Researcher: The target is a DUF7718 domain-containing protein from Natrialbaceae, possibly a single domain of it: MKRSFELSEYAGRPYHLVIRGEPDLTDPDEFAVTVYYNDPERGSSIPVARIDTDHGQSHLDKLFLEDAPKEWMDIDLWDAVDYLIDHHPEYARKHRDLTER

The starting binder is a nanobody: QVQLVESGGGLAKPGGSLRLSCVATGTIYSIYLMGWYRQAPGKDRELVAEIIIGGVKNYADSVKGRFTISRDDAKNAVYLQMSDLKSEDTAVYYCNIIFREVVGGTTRNYEYWGQGTRVTVSS

Here is the predicted structure of the unmutated complex.
């Protein structure tokens, strides 16, 4: 099951949140929550951060950093949603500082 | 133990307005997602609008610009302001929530649905 939301813009760039959970979004066995933006020049979606259950435990990937280690978390889907909404302005800012200068 | 009370449906003319309300009562720690779905006769239930914790909203394309969702966390309520109503908006509208309950140190999430409120848009 999948849901998508528009987050607030950062520096004129709209960010999006996509939520995936199986079998559903209430208390899923497996989930992924991704913050991304669309790059119209590349025609592609660029992920900035993700929390997912791959590899048997929830973890945060800071995809705006090169080679960042996984940050292991004890977090369910909806706490992961709240976490990424709260932190996305920081992640968007850091990503822009690293790539668009 | 959790109940959803929907109100505000009824009859409207094309171009008119209605405001739907849904209030959740019971033992609720927090509400993560609140939304409105609708089902017209002979059609599948479809998402109309939803709002998650933090105030982030999503709308079906068919209602974008005409409907506004909002939430009041102090009242555990969600509202749907419907404007510029059209005949294709005729349906039963259902409130939906995903919420957290904490019992004895155990955290669980639940999904609840309202009984529905009818909206009819006709000349």
């Amino acid at each position: 099951m999948k849901r998508s939301f528009e987050l607030s813009e950062y520096a004129g760039r709209p960010y999006h949140l996509v939520i995936r959970g199986e079998p559903d979004l209430t208390d899923p066995d497996e989930f992924a929550v991704t913050v991304y933006y669309n790059d119209p020049e590349r025609g592609s979606s660029i992920p900035v951060a993700r929390i997912d259950t791959d590899h048997g435990q929830s973890h945060l990937d800071k995809l705006f950093l090169e080679d960042a280690p996984k940050e292991w978390m004890d977090i369910d889907l909806w706490d992961a949603v709240d976490y990424l909404i709260d932190h996305h302005p920081e992640y968007a800012r850091k990503h822009r500082d690293l790539t668009e200068r | 133990q959790v109940q959803l009370v929907e109100s505000g449906g009824g009859l409207a003319k094309p171009g008119g307005s209605l405001r739907l309300s849904c209030v959740a009562t019971g033992t609720i720690y927090s509400i993560y997602l609140m939304g409105w779905y609708r089902q017209a006769p002979g059609k599948d239930r479809e998402l109309v609008a939803e709002i998650i914790i933090g105030g982030v909203k999503n709308y079906a394309d068919s209602v974008k610009g005409r409907f506004t969702i909002s939430r009041d966390d102090a009242k555990n309520a969600v509202y749907l302001q419907m404007s510029d109503l059209k005949s294709e908006d005729t349906a039963v509208y259902y409130c939906n929530i995903i919420f957290r309950e904490v019992v004895g140190g155990t955290t669980r999430n639940y999904e609840y649905w309202g009984q529905g409120t009818r909206v009819t848009v006709s000349s």

How does it sit, with residues numbered sequentially along each chain?

Modeller: All structures and outcomes here come from comparing computed predictions, not from measurement. The target's helical Trp78 touches binder Tyr32 and Leu33 in CDR1, Ile52 in CDR2 and Ile98 in CDR3. CDR2 also covers Phe5 on a target strand, where Arg3 pairs with binder Glu50. In CDR3, Arg100 forms salt bridges with target Asp76 and Asp79, while Asn109 meets the target loop at Thr26 and Asp27.

Researcher: What happens on changing the binder's glutamate 50 to leucine?

Modeller: Predicted binding is stronger, and this mutant becomes the reference on which further edits are made. Leu50 gives up the salt bridge to target Arg3 but packs against both Arg3 and Phe5, while binder Ile52 loses target Ile85. Nonpolar packing seems worth more here than the charge pair.

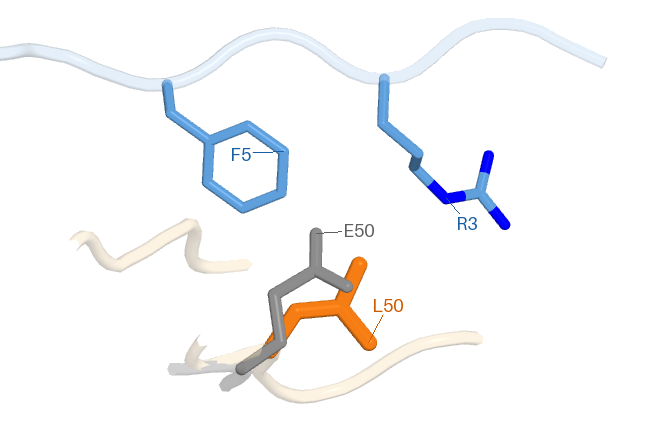
Glutamate 50 to leucine, with the old side chain gray, the new one orange, and target Arg3 and Phe5 blue. Dashes in these pictures mark polar contacts in a single prediction; some don't hold up in repeat predictions, and the text doesn't count them.

Researcher: And leucine 33 to aspartate, with tyrosine 110 to glycine in CDR3?

Modeller: The pair is computed to be highly unfavorable. Leu33 lay against target Trp78 and Tyr110 only grazed Thr26, but the mutant cannot be placed reliably. A charge beside tryptophan may be costly, or glycine may loosen CDR3.

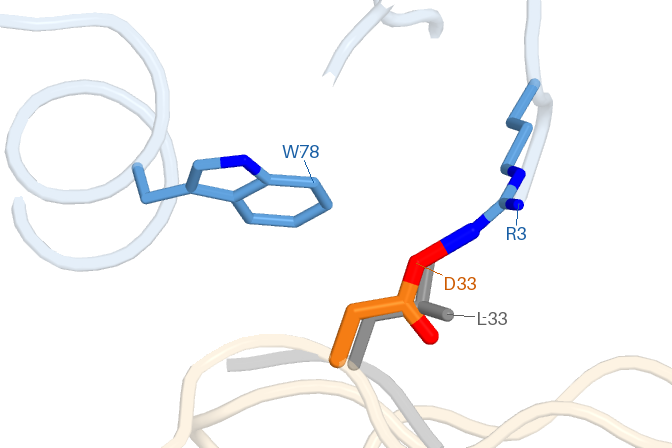
Leucine 33 to aspartate, with target Arg3 and Trp78.

Researcher: What about tyrosine 32 to phenylalanine with asparagine 109 to phenylalanine?

Modeller: Predicted binding is much weaker, with no dependable binding geometry. The edits remove groups that hydrogen bonded to the target: Tyr32 to Asp79, and Asn109 to Asp76 and the Thr26 backbone. This mutant alone cannot apportion the blame.

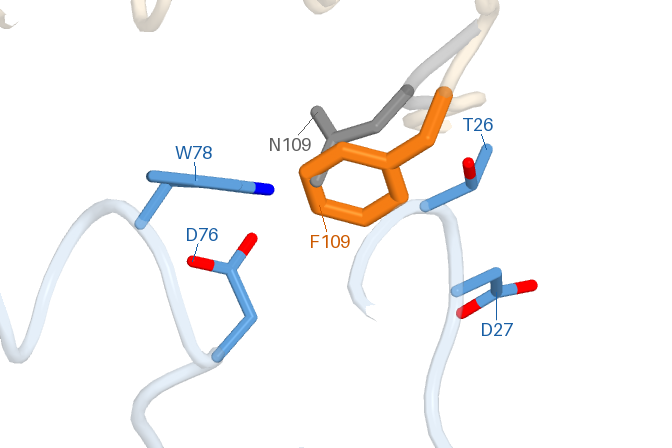
Asparagine 109 to phenylalanine, with target Thr26, Asp27, Asp76 and Trp78.

Researcher: How does asparagine 109 to histidine fare?

Modeller: It is computed to be about neutral, so the reference stays. His109 hydrogen bonds to target Asp27 instead of Thr26 and Asp76, and reaches Trp78. Elsewhere, binder Lys57 gains a backbone bond to target Glu6, while binder Tyr32 loses its bond to Asp79. These and other shifts appear to cancel.

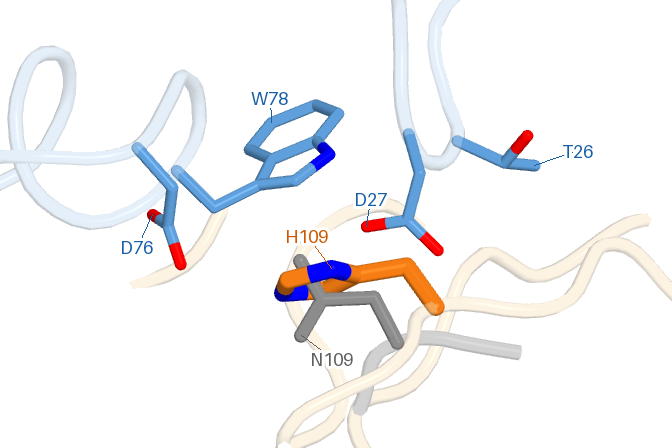
Asparagine 109 to histidine, with target Thr26, Asp27, Asp76 and Trp78.

Researcher: And serine 30 to arginine in CDR1, with tyrosine 110 to leucine?

Modeller: Together they are computed to be favorable, and both enter the reference. Ser30 had no consistent partner, whereas Arg30 forms a salt bridge with Asp82 on the target helix. Leu110 only brushes target Thr26, as tyrosine did, and binder Asn109 loses its Thr26 contacts. The new bridge is the likelier cause, though it is not isolated.

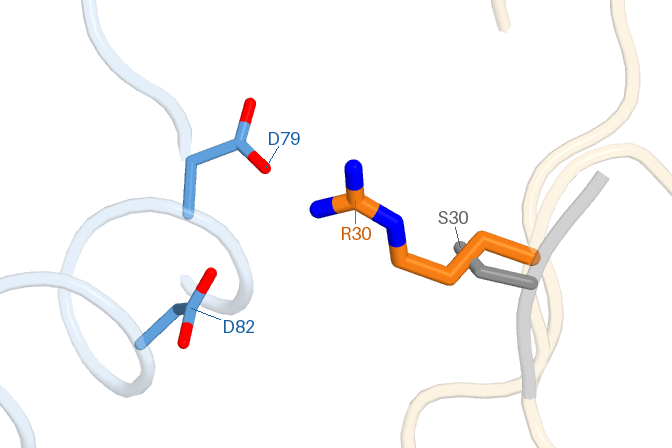
Serine 30 to arginine, with target Asp79 and Asp82.

Researcher: What of tyrosine 32 to glycine with leucine 50 to tyrosine?

Modeller: Predicted binding is far weaker, and the nanobody's placement becomes uncertain. Glycine removes the ring that rested on target Trp78, while tyrosine may be too bulky where leucine fitted against target Arg3 and Phe5. Either could be responsible.

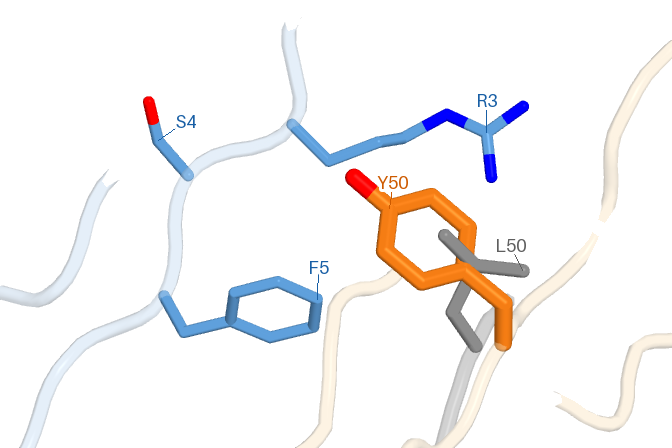
Leucine 50 to tyrosine, with target Arg3, Ser4 and Phe5.

Researcher: Suppose the edit is asparagine 109 to aspartate?

Modeller: That is computed to be unfavorable. Asp109 keeps the backbone hydrogen bond to target Asp27, but loses the bond to Asp76 and brings a negative charge close to Asp27. Repulsion is a plausible cause, although contacts also shift across CDR1 and CDR2.

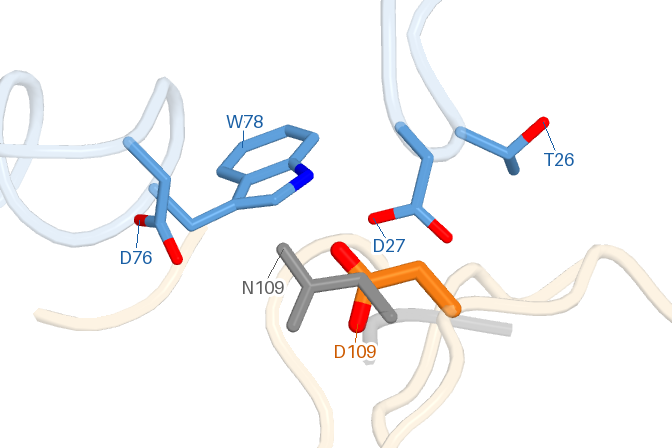
Asparagine 109 to aspartate, with target Thr26, Asp27, Asp76 and Trp78.

Researcher: And isoleucine 53 to valine, in CDR2?

Modeller: Predicted binding is essentially unchanged, and the reference keeps isoleucine. The shorter valine still touches Asp82 on the target helix but no longer reaches Val81, suggesting that contact contributes little.

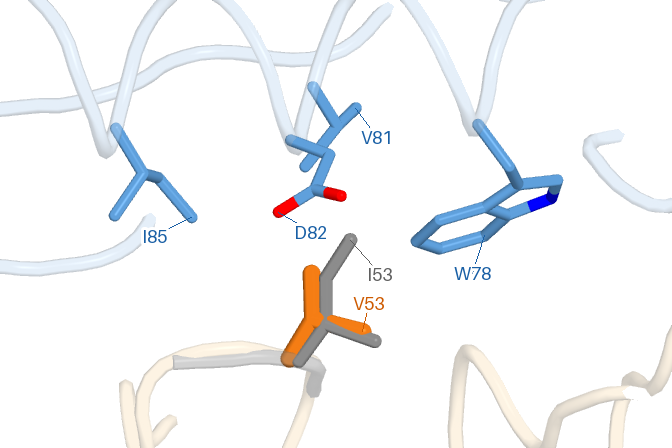
Isoleucine 53 to valine, with target Trp78, Val81, Asp82 and Ile85.

Researcher: What does tyrosine 32 to phenylalanine do alone?

Modeller: Predicted binding is stronger, making this the reference. The ring stays on target Trp78 while the hydrogen bond to Asp79 disappears. No new contact explains the gain; perhaps that bond did not repay the cost of stripping water from the hydroxyl. This points to Phe109 as the problem in the earlier pair, though the background has since changed.

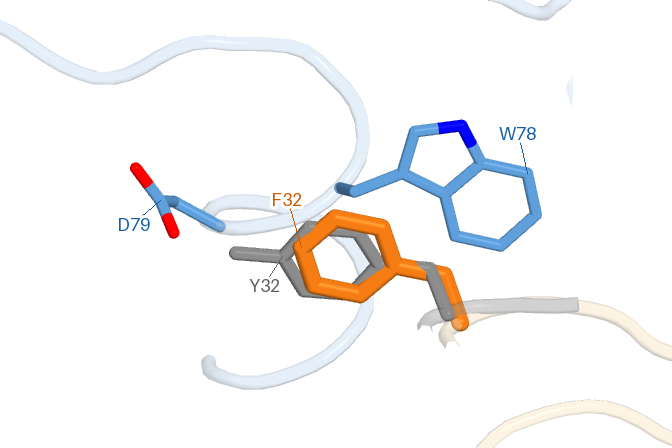
Tyrosine 32 to phenylalanine, with target Trp78 and Asp79.

Researcher: How about asparagine 109 to alanine?

Modeller: The mutant has weaker predicted binding. Asn109 packed against target Asp27 and hydrogen bonded to Asp76, whereas alanine hardly reaches Thr26 and Asp27. This site seems to need a longer, polar side chain.

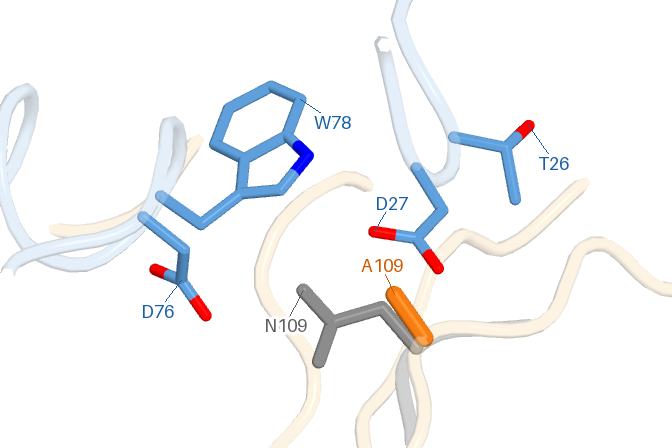
Asparagine 109 to alanine, with target Thr26, Asp27, Asp76 and Trp78.

Researcher: And arginine 100 to tyrosine?

Modeller: This edit is computed to be strongly unfavorable. The salt bridges to target Asp76 and Asp79 vanish, and tyrosine finds no lasting contact. Binder Asn109 also loses its bond to Asp76. A neutral ring apparently cannot replace a positive charge shared between two carboxylates.

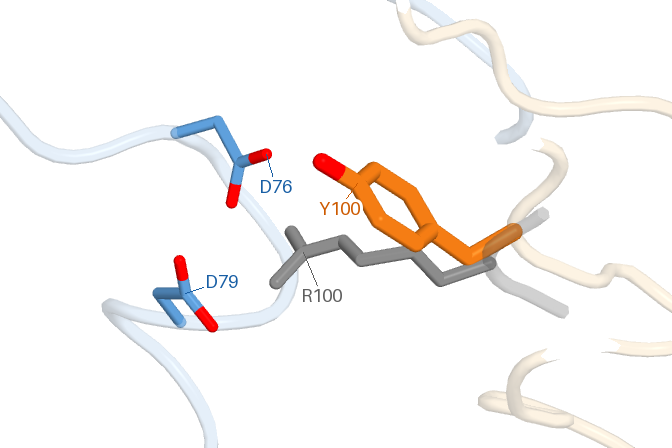
Arginine 100 to tyrosine, with target Asp76 and Asp79.

Researcher: What follows from isoleucine 52 to phenylalanine?

Modeller: Predicted binding stays about level, so isoleucine remains. Phe52 keeps target Phe5 but trades Trp78 for Val81 and Ile85. Binder Phe32, Leu33 and Asn58 gain contacts while Leu50 and Ile53 lose some, so the larger ring seems merely to redistribute the packing.

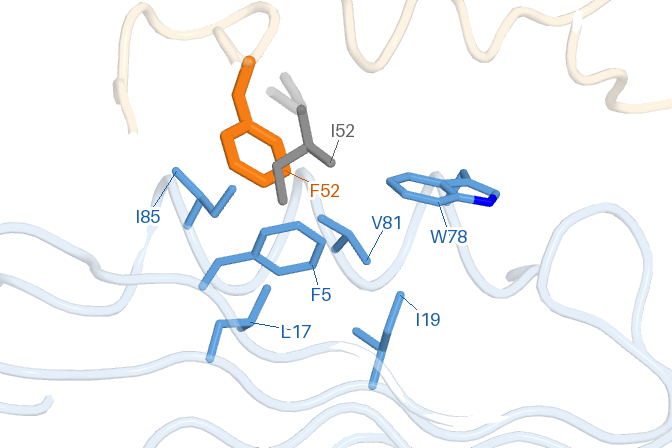
Isoleucine 52 to phenylalanine, with target residues including Phe5, Trp78, Val81 and Ile85.

Researcher: And asparagine 58 to serine in CDR2, with asparagine 109 to histidine?

Modeller: The combination is computed to be favorable and becomes the reference. Like asparagine, Ser58 bonds to the target's Ser4 backbone and touches Phe5. His109 gives up target Asp76 but hydrogen bonds to Asp27 and adds packing on Thr26 and Trp78. Binder Ile52 and Val56 now reach target Ile85, and binder Lys57 pairs backbones with target Glu6. Histidine alone was neutral in an earlier reference, so the gain may come from serine, the pairing or the changed background.

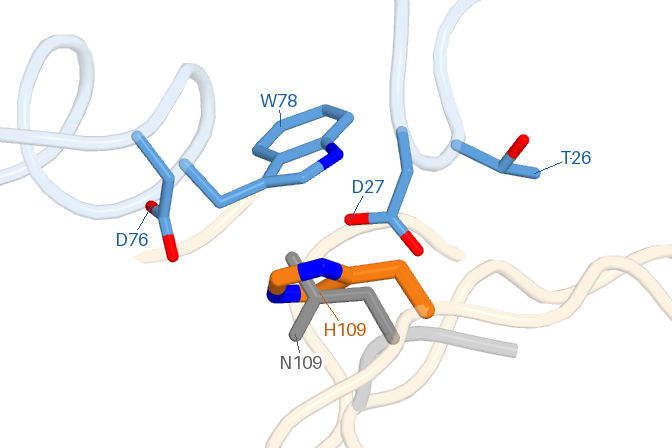
Asparagine 109 to histidine, with target Thr26, Asp27, Asp76 and Trp78.

Researcher: What about valine 56 to isoleucine, also in CDR2?

Modeller: There is little change in predicted binding, and valine stays. Both side chains touch target Phe5, Leu7 and Ile85, so the extra carbon finds no new partner. Binder Ile52 loses Ile85 and binder Lys57 its backbone bond, with no evident net cost.

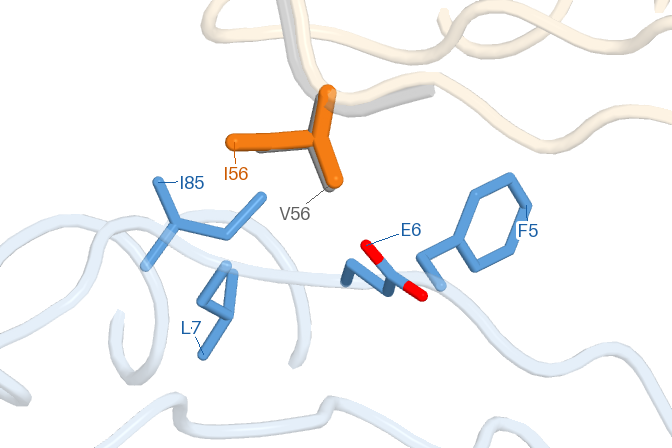
Valine 56 to isoleucine, with target Phe5, Glu6, Leu7 and Ile85.

Researcher: And arginine 30 to glutamate with arginine 100 to proline?

Modeller: Predicted binding is much weaker. The bridges from Arg30 to target Asp82 and from Arg100 to target Asp76 and Asp79 all go, and neither replacement holds a contact. Losing these charge pairs probably matters, and proline may also distort CDR3, but the effects cannot be separated.

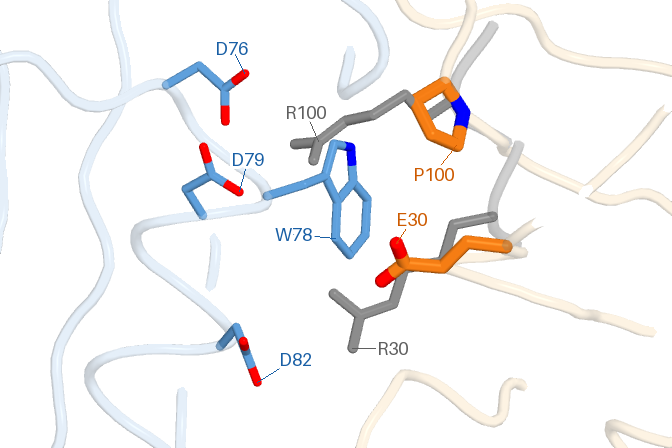
Arginine 100 to proline and arginine 30 to glutamate, with target Asp76, Trp78, Asp79 and Asp82.

Researcher: How does leucine 110 to serine compare?

Modeller: It is computed to be roughly neutral, and leucine stays. Serine only skims target Thr26, as leucine and tyrosine did, suggesting that this side chain adds little to the interface.

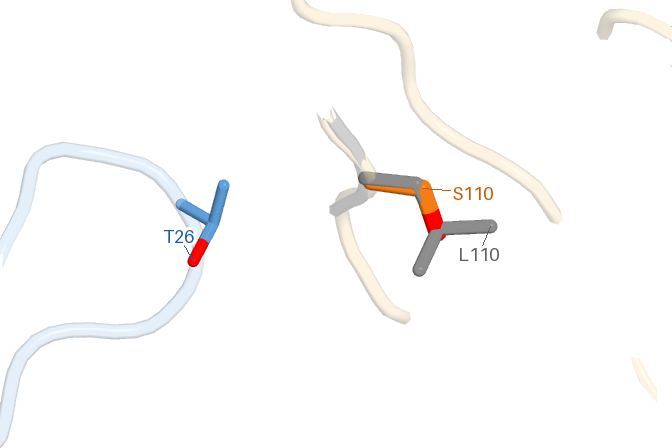
Leucine 110 to serine, with target Thr26.

Researcher: Which design is best overall?

Modeller: The reference carrying Arg30, Phe32, Leu50, Ser58, His109 and Leu110. Its predicted binding is far stronger than the starting design's, and its interface is modelled with confidence.

Its sequence is: QVQLVESGGGLAKPGGSLRLSCVATGTIYRIFLMGWYRQAPGKDRELVALIIIGGVKSYADSVKGRFTISRDDAKNAVYLQMSDLKSEDTAVYYCNIIFREVVGGTTRHLEYWGQGTRVTVSS

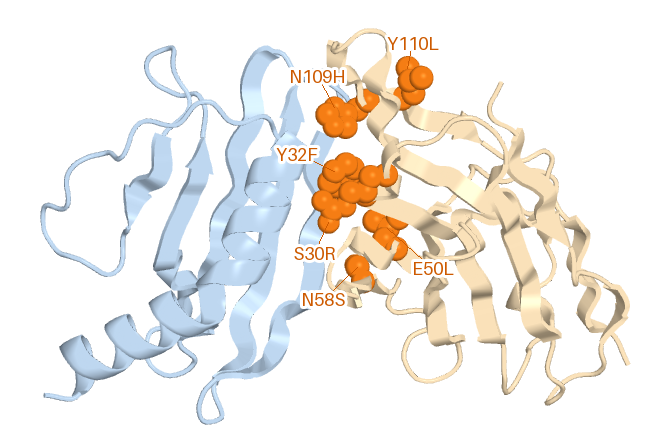
The final complex, with the target pale blue, the binder pale orange and side chains that differ from the start as orange spheres.

Researcher: So what does this target want from a binder?

Modeller: The predictions favor positive charge facing its acidic patch: binder Arg100 at target Asp76 and Asp79, and probably binder Arg30 at Asp82. They favor nonpolar packing on target Trp78 and Phe5, supplied by binder Phe32, Leu33, Leu50, Ile52, Val56 and Ile98, with no benefit from the extra bulk tried at 52 or 56. Binder position 109 suits a hydrogen-bonding side chain, histidine or asparagine, beside target Asp27, and the small polar Ser58 fits along the target strand.

They argue against replacing Arg100 or putting aspartate, alanine or probably phenylalanine at 109. Binder Glu30, Gly32, Asp33, Tyr50 and Gly110 also warrant caution, although each appears only within an unfavorable pair.